The binder covers an acid-rich face of the target, made mostly of beta strands with a few adjoining loops. The target is an Hsp20/alpha crystallin family protein, or possibly one domain of it, from an unclassified Haladaptatus.

Target sequence: MNKSRSDTDLHVARYEYESGWVVAVDLLELAIDTEYVTVDYLEEEAVIGIDTPTLKTEIDLTLPEQEAEHRFNNGVLVIKNVT

The starting antibody Fv: VH: DVQLQESGPSLVKPSQTLSLTCSVTGDSITDDKWSWIRKFPGNRLEYMGYVTYKDRTKYNPSLKSRISITRDTSKNQYYLDLNSVTTEDTATYYCANDWDYYWGQGTLVTVSA VL: DIVLTQSPATLSVTPGNSVSLSCRASQSIDHLLHWYQQKSHESPRLLIKFVKALESGIPSRFSGSGSGTDFTLSINSVETEDFGMYFCQQIYNGLTTFGGGTKLEIK

A model of the two together, with the target as the first chain:
Amino acid sequence: MNKSRSDTDLHVARYEYESGWVVAVDLLELAIDTEYVTVDYLEEEAVIGIDTPTLKTEIDLTLPEQEAEHRFNNGVLVIKNVT
Amino acid sequence: DVQLQESGPSLVKPSQTLSLTCSVTGDSITDDKWSWIRKFPGNRLEYMGYVTYKDRTKYNPSLKSRISITRDTSKNQYYLDLNSVTTEDTATYYCANDWDYYWGQGTLVTVSA
Amino acid sequence: DIVLTQSPATLSVTPGNSVSLSCRASQSIDHLLHWYQQKSHESPRLLIKFVKALESGIPSRFSGSGSGTDFTLSINSVETEDFGMYFCQQIYNGLTTFGGGTKLEIK
């Protein structure tokens, strides 16, 4: 059982546009089922909770701004600015 | 196994500050989200907020001007302060952790003149 | 704010019969919903995570289903220890909220 933050290697891509931004997190390489993933926003960070049968951890990602929304697309977590 | 126990006064007068302590045994409070939740008469649950890693907090907007949640990792305790209480703050107050979904037994706090 | 509406408010059942409890969300919350049980004078107890993942130690007569906005907790062959309050909780985005609860009582 791991109740502390663990160092999980995530592939994160960051894109900035004139009209907004995107942060994409690839969960496929770690075989993480997105049904066990939560995203919470705390100040200018996304707090990604992973609570699978084999892994329970939390990862912080810095975002360009406080307001954000997200969706999952084929095992990729896509976080973007609110429009 | 983690155990949480609320402590503090059971009676508070209006306009005073309600202060509660959650004592945690069986694990360190350093890395989890440590929350306060209350149950009103009539069985409605309200999530009040939490304190977490690096002393970051998040509070229910309806309470934001009145609530403070803090922790003392050396005592393995965390605290609720709710300012300017009214009779509408009468409730059973629970402490809880996010990772294990353990709840304390709850403590009834009555706000009455 | 995401509002969770539970129905019915009270459900009377004879032990041995099966029941279903409803939780409806004011917007889609995908599969990000938990179910709790609270018996008189006890703290809430987590039953099911993420709609259908049964917690360790919870009897298999409990099950959950649904997605998006409509969720159901089912109890197959209710036992006397199952009477009490049931709450749904959303964990989708921002601060979590709870439903108003369903009281399960003996008929």
């Amino acid at each position: 059982m791991n109740k502390s933050r663990s160092d999980t290697d995530l592939h994160v891509a960051r894109y900035e546009y004139e009209s907004g931004w995107v942060v994409a997190v690839d969960l496929l390489e770690l075989a993480i089922d997105t049904e066990y993933v939560t995203v919470d926003y705390l100040e200018e960070e996304a707090v990604i909770g992973i609570d699978t049968p084999t892994l329970k951890t939390e990862i912080d990602l810095t975002l360009p701004e406080q307001e954000a929304e997200h969706r999952f697309n084929n095992g990729v977590l896509v976080i973007k600015n609110v429009t | 196994d983690v155990q949480l126990q609320e402590s503090g006064p059971s009676l508070v007068k209006p306009s005073q500050t309600l202060s509660l302590t959650c004592s945690v045994t069986g694990d360190s409070i350093t890395d989890d989200k440590w929350s306060w939740i209350r149950k009103f008469p009539g069985n409605r649950l309200e999530y009040m907020g939490y304190v977490t890693y690096k002393d970051r907090t998040k509070y229910n907007p309806s309470l934001k001007s009145r609530i403070s949640i803090t922790r003392d990792t050396s005592k393995n305790q965390y605290y609720l302060d709710l300012n300017s209480v009214t009779t509408e703050d009468t409730a059973t107050y629970y402490c809880a952790n996010d990772w294990d979904y353990y709840w304390g037994q709850g403590t009834l706090v009555t706000v009455s003149a | 704010d995401i509002v969770l509406t539970q129905s019915p408010a009270t459900l009377s059942v004879t032990p041995g019969n099966s029941v279903s409890l409803s939780c409806r969300a004011s917007q889609s919350i995908d599969h990000l919903l938990h179910w709790y049980q609270q018996k008189s004078h006890e703290s809430p107890r987590l039953l099911i995570k993420f709609v259908k993942a049964l917690e360790s130690g919870i009897p298999s007569r409990f099950s959950g289903s649904g997605s998006g906005t409509d969720f159901t907790l089912s109890i197959n062959s209710v036992e006397t220890e199952d009477f009490g309050m049931y709450f749904c909780q959303q964990i989708y985005n921002g601060l979590t909220t709870f439903g108003g609860g369903t009281k399960l009582e003996i008929k």

Residues are numbered sequentially along each chain, without an antibody numbering scheme. Binder residues are marked heavy or light, and all others belong to the target. Every structure and every effect on binding here is a computed prediction, with nothing measured.

## Trial 1: light A53D

Light Ala53, in CDR-L2, has no steady contact with the target. Does A53D enhance predicted affinity over the starting design?

Yes, and this becomes the working design. Light Asp53 rests against Tyr36 and hydrogen bonds to it, while heavy Arg56 gains contact with Glu43. The longer, polar side chain probably reaches a partner that alanine cannot.

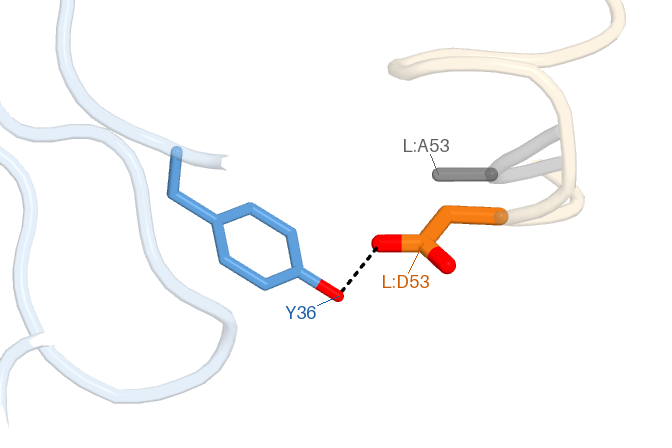
Light A53D beside Tyr36, with the old side chain gray, the new one orange and the target blue. Only one of the repeated predictions is pictured each time, with dashes for its possible hydrogen bonds; the description keeps to bonds found in a majority of the models.

## Trial 2: heavy K33H, heavy W99L, light L32Y

Heavy Lys33 forms a salt bridge with Asp40. Heavy Trp99 lies against Lys3, Lys56, Thr57 and Glu58 and bonds through the backbone to Lys56, while light Leu32 touches Thr38. Are these replacements likely to make the binder stickier?

No, likely less sticky, so they are dropped. Heavy His33 bonds to Glu58 instead of Asp40, heavy Leu99 keeps only Thr57, and light Tyr32 adds a bond to the Val37 backbone. Losing the salt bridge and the broad tryptophan surface may outweigh the gains, but the effects cannot be separated.

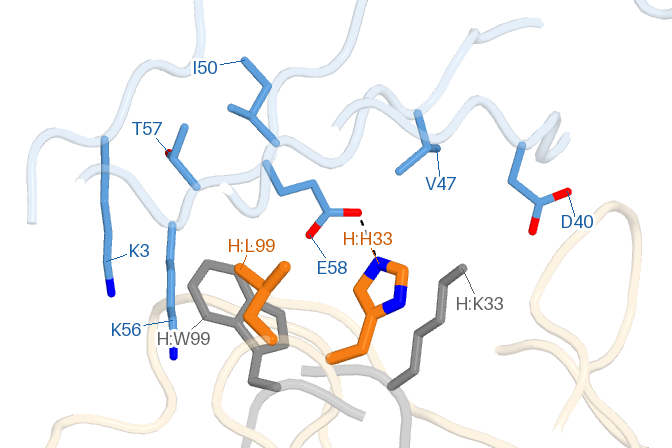
Heavy W99L and K33H with Lys3, Asp40, Val47, Ile50, Lys56, Thr57 and Glu58.

## Trial 3: heavy T52Y

Heavy Thr52, in CDR-H2, only grazes Leu42. What is the predicted effect of T52Y on binding?

Positive, and it joins the working design. Heavy Tyr52 settles against Arg5, Leu42, Val47, Glu58 and Asp60 and hydrogen bonds to both acids, though heavy Lys54 loses a salt bridge with Glu45. Tyrosine seems suited to this mixed patch, offering a ring to the hydrophobic residues and a hydroxyl to the charged ones.

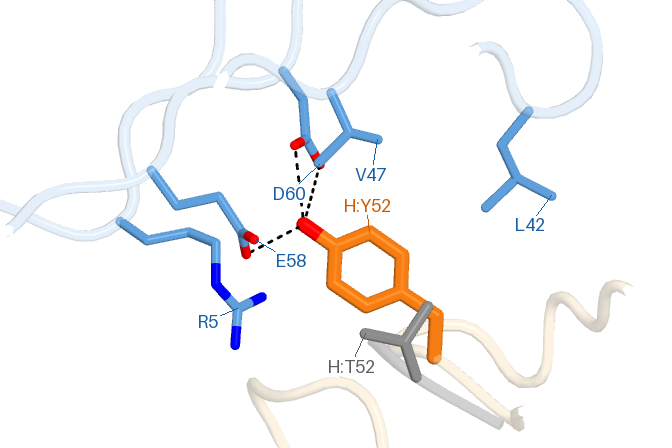
Heavy T52Y among Arg5, Leu42, Val47, Glu58 and Asp60.

## Trial 4: heavy Y50V, light F50I, light G94Q

Heavy Tyr50 hydrogen bonds to Asp40 and touches Leu42. Light Phe50 leans on Tyr36 and Asp51, and light Gly94 brushes Asp40. Does this combination deserve priority?

No, predicted binding falls sharply, and the working design stands. The variant cannot be placed reliably on the target, so its contacts are unknown. Exchanging both aromatic rings for smaller branched side chains is a plausible cause, though the glutamine may contribute.

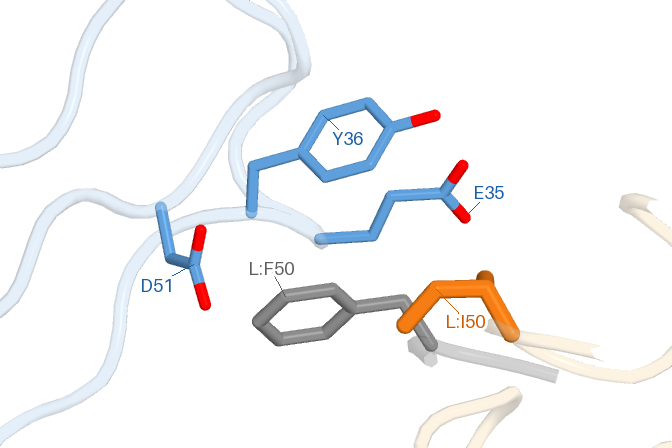
Light F50I with Glu35, Tyr36 and Asp51.

## Trial 5: heavy D100L

Heavy Asp100, in CDR-H3, now makes only marginal contact with Lys56. Does D100L enhance modelled affinity?

No, it diminishes it, and aspartate stays. Heavy Leu100 finds no lasting partner. Heavy Trp99 loses its backbone bond to Lys56, and heavy Tyr52 loses Glu58, which pairs with heavy Lys33 instead. The cost may come from unsettling neighbours while adding no contact in return.

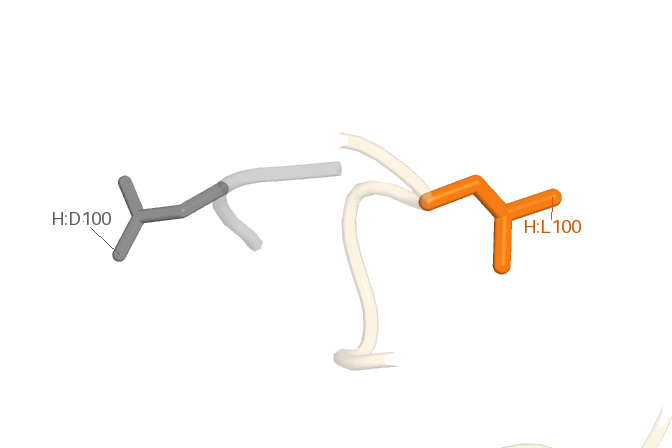
Heavy D100L, with the old binder laid onto the new pose and no target residue close enough to draw.

## Trial 6: heavy Y52N

Heavy Tyr52 spans the patch around Leu42 and Val47 and bonds to Glu58 and Asp60. Is Y52N likely to make the binder stickier?

No, weaker binding is expected, and tyrosine is retained. Heavy Asn52 scarcely reaches Leu42. Nearby salt bridges rearrange, with heavy Lys54 taking up Glu45 and Asp60, but apparently do not compensate. A polar group seems insufficient without the ring's reach.

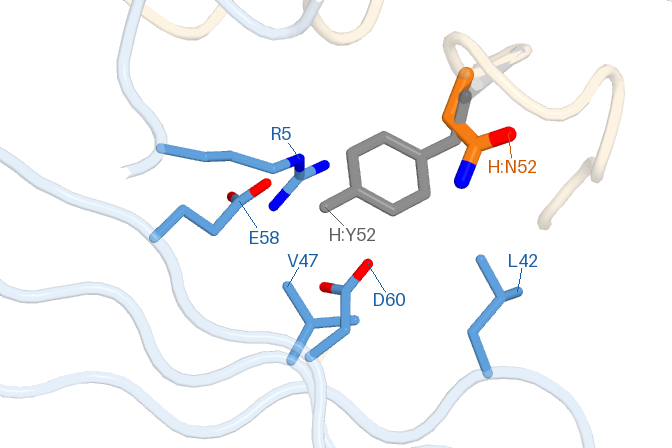
Heavy Y52N with Arg5, Leu42, Val47, Glu58 and Asp60.

## Trial 7: light F50L

Light Phe50, in CDR-L2, sits against Tyr36 and Asp51. What does F50L do to predicted binding?

The effect is strongly negative, so the replacement is discarded. Light Leu50 keeps Tyr36 but misses Asp51, and light Asp53 loses its hydrogen bond to Tyr36. The flat ring probably both covers the surface and holds Tyr36 in position, which a hydrophobic side chain of another shape may not manage.

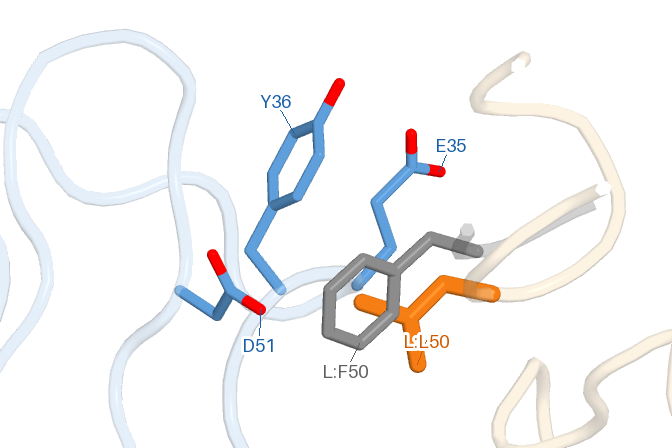
Light F50L with Glu35, Tyr36 and Asp51.

## Trial 8: heavy D31L, heavy Y52F, light Y92F

Heavy Asp31 touches Arg5 and bonds to it through the backbone. Heavy Tyr52 bonds to Glu58 and Asp60 from its seat on Leu42 and Val47, and light Tyr92 skims Val39. Should this variant be prioritized?

No, computed binding falls, and nothing is carried forward. Heavy Leu31 touches Arg5 without the bond, and light Phe92 still skims Val39. Heavy Phe52 keeps Leu42, Val47 and Glu58 but loses Arg5, Asp60 and its hydrogen bonding. The missing hydroxyl is a reasonable suspect, although this trial does not isolate it.

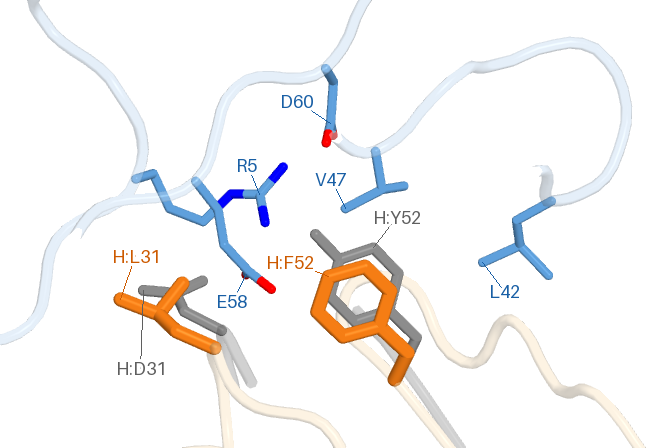
Heavy Y52F and D31L with Arg5, Leu42, Val47, Glu58 and Asp60.

## Trial 9: light Y92N

Light Tyr92, in CDR-L3, has just a glancing contact with Val39. Does Y92N show enhanced predicted affinity?

No, it is comparable, and the working design is unchanged. Light Asn92 has no steady contact, while neighbouring light Asn93 gains a bond to the Tyr41 backbone. The tyrosine apparently contributes little here.

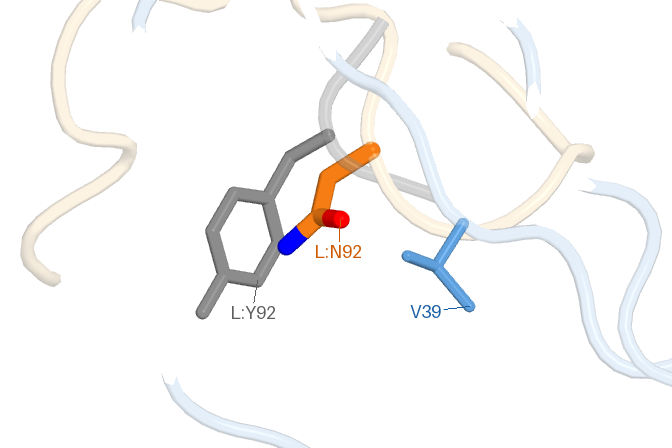
Light Y92N near Val39.

## Trial 10: heavy Y50D

Heavy Tyr50, in CDR-H2, bonds to Asp40 and rests on Leu42. Is Y50D likely to make the binder stickier?

No, likely far less sticky, and it is set aside. No dependable binding arrangement emerges. Aspartate removes the ring and its hydroxyl and would bring negative charge near Asp40, so both lost contact and repulsion could be responsible.

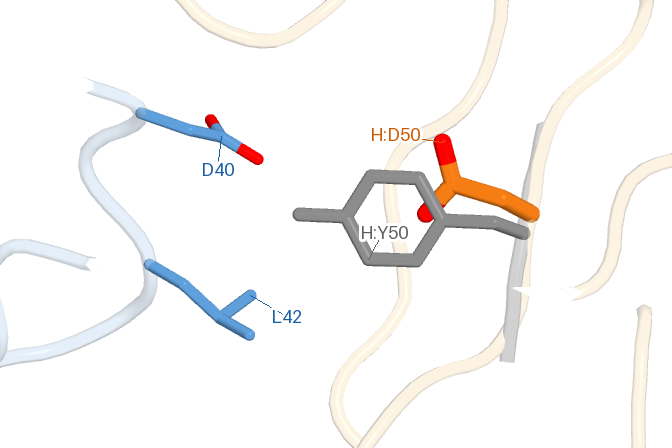
Heavy Y50D laid onto the earlier design's pose, with Asp40 and Leu42.

## Trial 11: heavy Y52W

Heavy Tyr52 contacts Arg5, Leu42 and Val47 and bonds to Glu58 and Asp60. What is the expected effect of Y52W on binding?

Strongly negative, so tyrosine remains. Heavy Trp52 touches Asp40, Leu42, Val47 and Glu58 but makes no hydrogen bonds. Heavy Arg56 also loses Glu43, and light His31 its bond to Glu35. The larger ring may shift the whole fit. Alongside the other variants here, this suggests that the site favors tyrosine's combination of shape and hydroxyl.

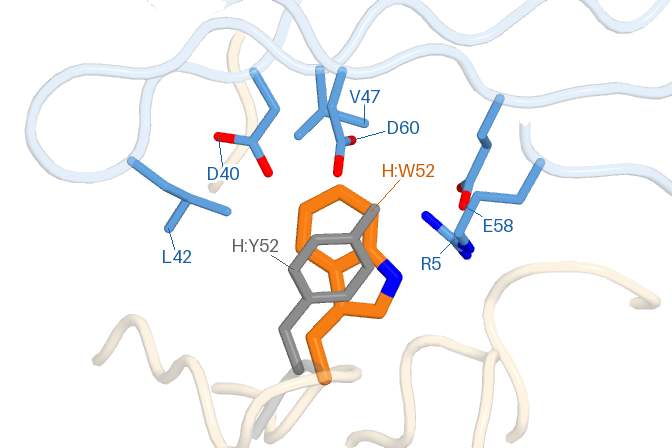
Heavy Y52W with Arg5, Asp40, Leu42, Val47, Glu58 and Asp60.

## Trial 12: heavy Y50M, heavy W99S, light H31N

Heavy Tyr50 engages Asp40 and Leu42. Heavy Trp99 lies along Lys56, Thr57 and Glu58, with a backbone bond to Lys56, and light His31 bonds to Glu35. Is this variant one to make first?

No, predicted binding drops steeply, and the replacements are left behind. The modelled placement is too uncertain to give contacts. No replacement can be singled out, though every variant lacking heavy Tyr50 or heavy Trp99 has fared worse.

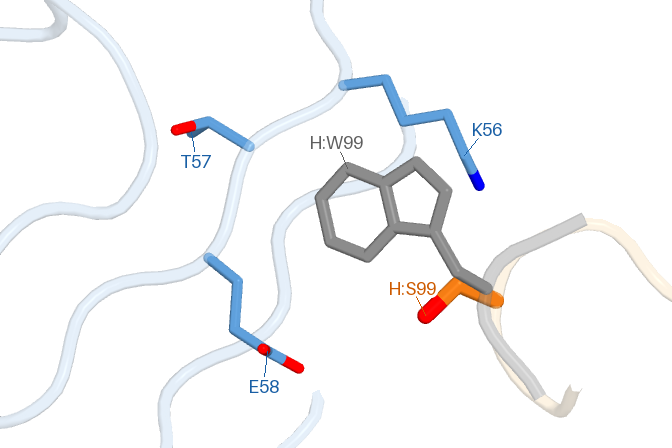
Heavy W99S laid onto the earlier design's pose, with Lys56, Thr57 and Glu58.

## Trial 13: heavy D100Y, light L32K, light Y92W

Heavy Asp100 grazes Lys56, light Leu32 touches Thr38, and light Tyr92 brushes Val39. Do these replacements enhance predicted affinity?

Yes, and all three enter the working design. Heavy Tyr100 rests on Lys56. Light Lys32 bonds to the backbone of Thr34 and Val37 and lies against Val37, Thr38 and Phe72, while light Trp92 reaches His70 and Phe72. Heavy Tyr52 gives up its bond to Asp60. The wider footprint probably explains the gain, but the credit belongs to the group.

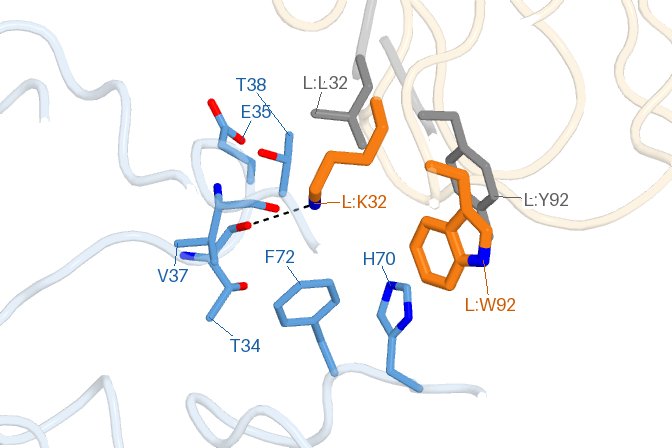
Light L32K and Y92W with Thr34, Glu35, Val37, Thr38, His70 and Phe72.

## Trial 14: light K32I

Light Lys32, in CDR-L1, bonds to the Thr34 and Val37 backbone and contacts Val37, Thr38 and Phe72. Is K32I likely to make the binder stickier?

No, much weaker binding is predicted, and lysine stays. Light Ile32 touches only Thr38, and light Trp92 loses His70 and Phe72. Lysine's amine can donate hydrogen bonds to backbone carbonyls, and its long chain may support the tryptophan. Isoleucine seems to serve neither role.

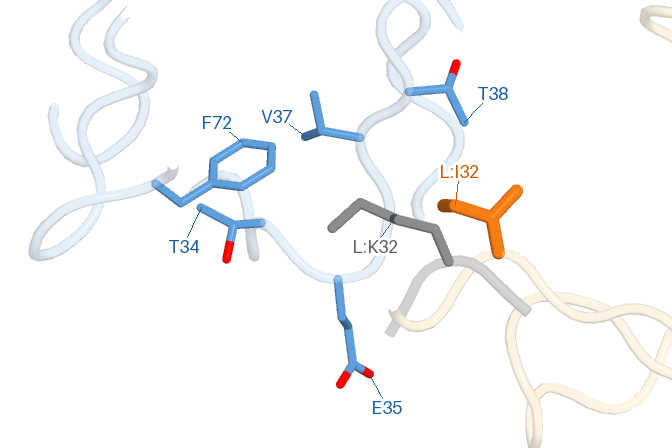
Light K32I with Thr34, Glu35, Val37, Thr38 and Phe72.

## Trial 15: heavy T30A

Heavy Thr30, in CDR-H1, makes no lasting contact with the target. What is the predicted effect of T30A on binding?

Neutral, and the working design keeps threonine. Heavy Ala30 makes no steady contact either. Heavy Tyr52 loses a hydrogen bond to Arg5, apparently at little cost.

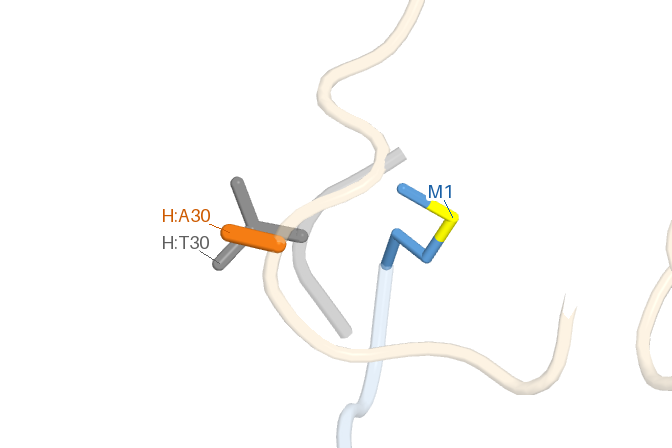
Heavy T30A near Met1.

## What this target wants

The best design comes from trial 13 and carries heavy T52Y and D100Y with light L32K, A53D and Y92W. It is predicted to bind far better than the starting design, with a confidently modelled interface.

Final sequence: VH: DVQLQESGPSLVKPSQTLSLTCSVTGDSITDDKWSWIRKFPGNRLEYMGYVYYKDRTKYNPSLKSRISITRDTSKNQYYLDLNSVTTEDTATYYCANDWYYYWGQGTLVTVSA VL: DIVLTQSPATLSVTPGNSVSLSCRASQSIDHKLHWYQQKSHESPRLLIKFVKDLESGIPSRFSGSGSGTDFTLSINSVETEDFGMYFCQQIWNGLTTFGGGTKLEIK

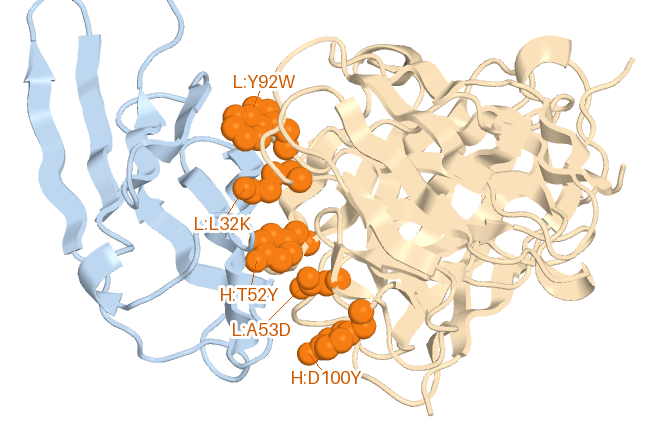
The final complex, with the target pale blue, the binder pale orange and side chains that differ from the start as orange spheres.

The predictions favor aromatic rings of particular shapes across the strands: heavy Tyr50 at Asp40 and Leu42, heavy Tyr52 over Leu42, Val47 and Glu58, and light Phe50 against Tyr36 and Asp51. Toward the edge, they favor light Lys32 reaching the Thr34 and Val37 backbone, and light Asp53 bonding to Tyr36. Heavy Trp99, heavy Tyr100 and light Trp92 add aromatic contact at Lys56 through Glu58 and at His70 and Phe72, though none is tested alone.

Positive side chains meet the target's acids in the model: heavy Lys33 and Lys58 at Asp40, heavy Arg56 at Glu45 and Asp60, light Lys49 at Asp51, and light Lys52 at Glu35. Their individual worth is unresolved.

The predictions argue against an acid at heavy 50, a smaller or larger substitute for heavy Tyr52, leucine at light 50 or heavy 100, and isoleucine at light 32. Bulk or hydrophobicity alone does not appear to be enough, and the favored side chains mostly combine close packing with a polar group that reaches a partner.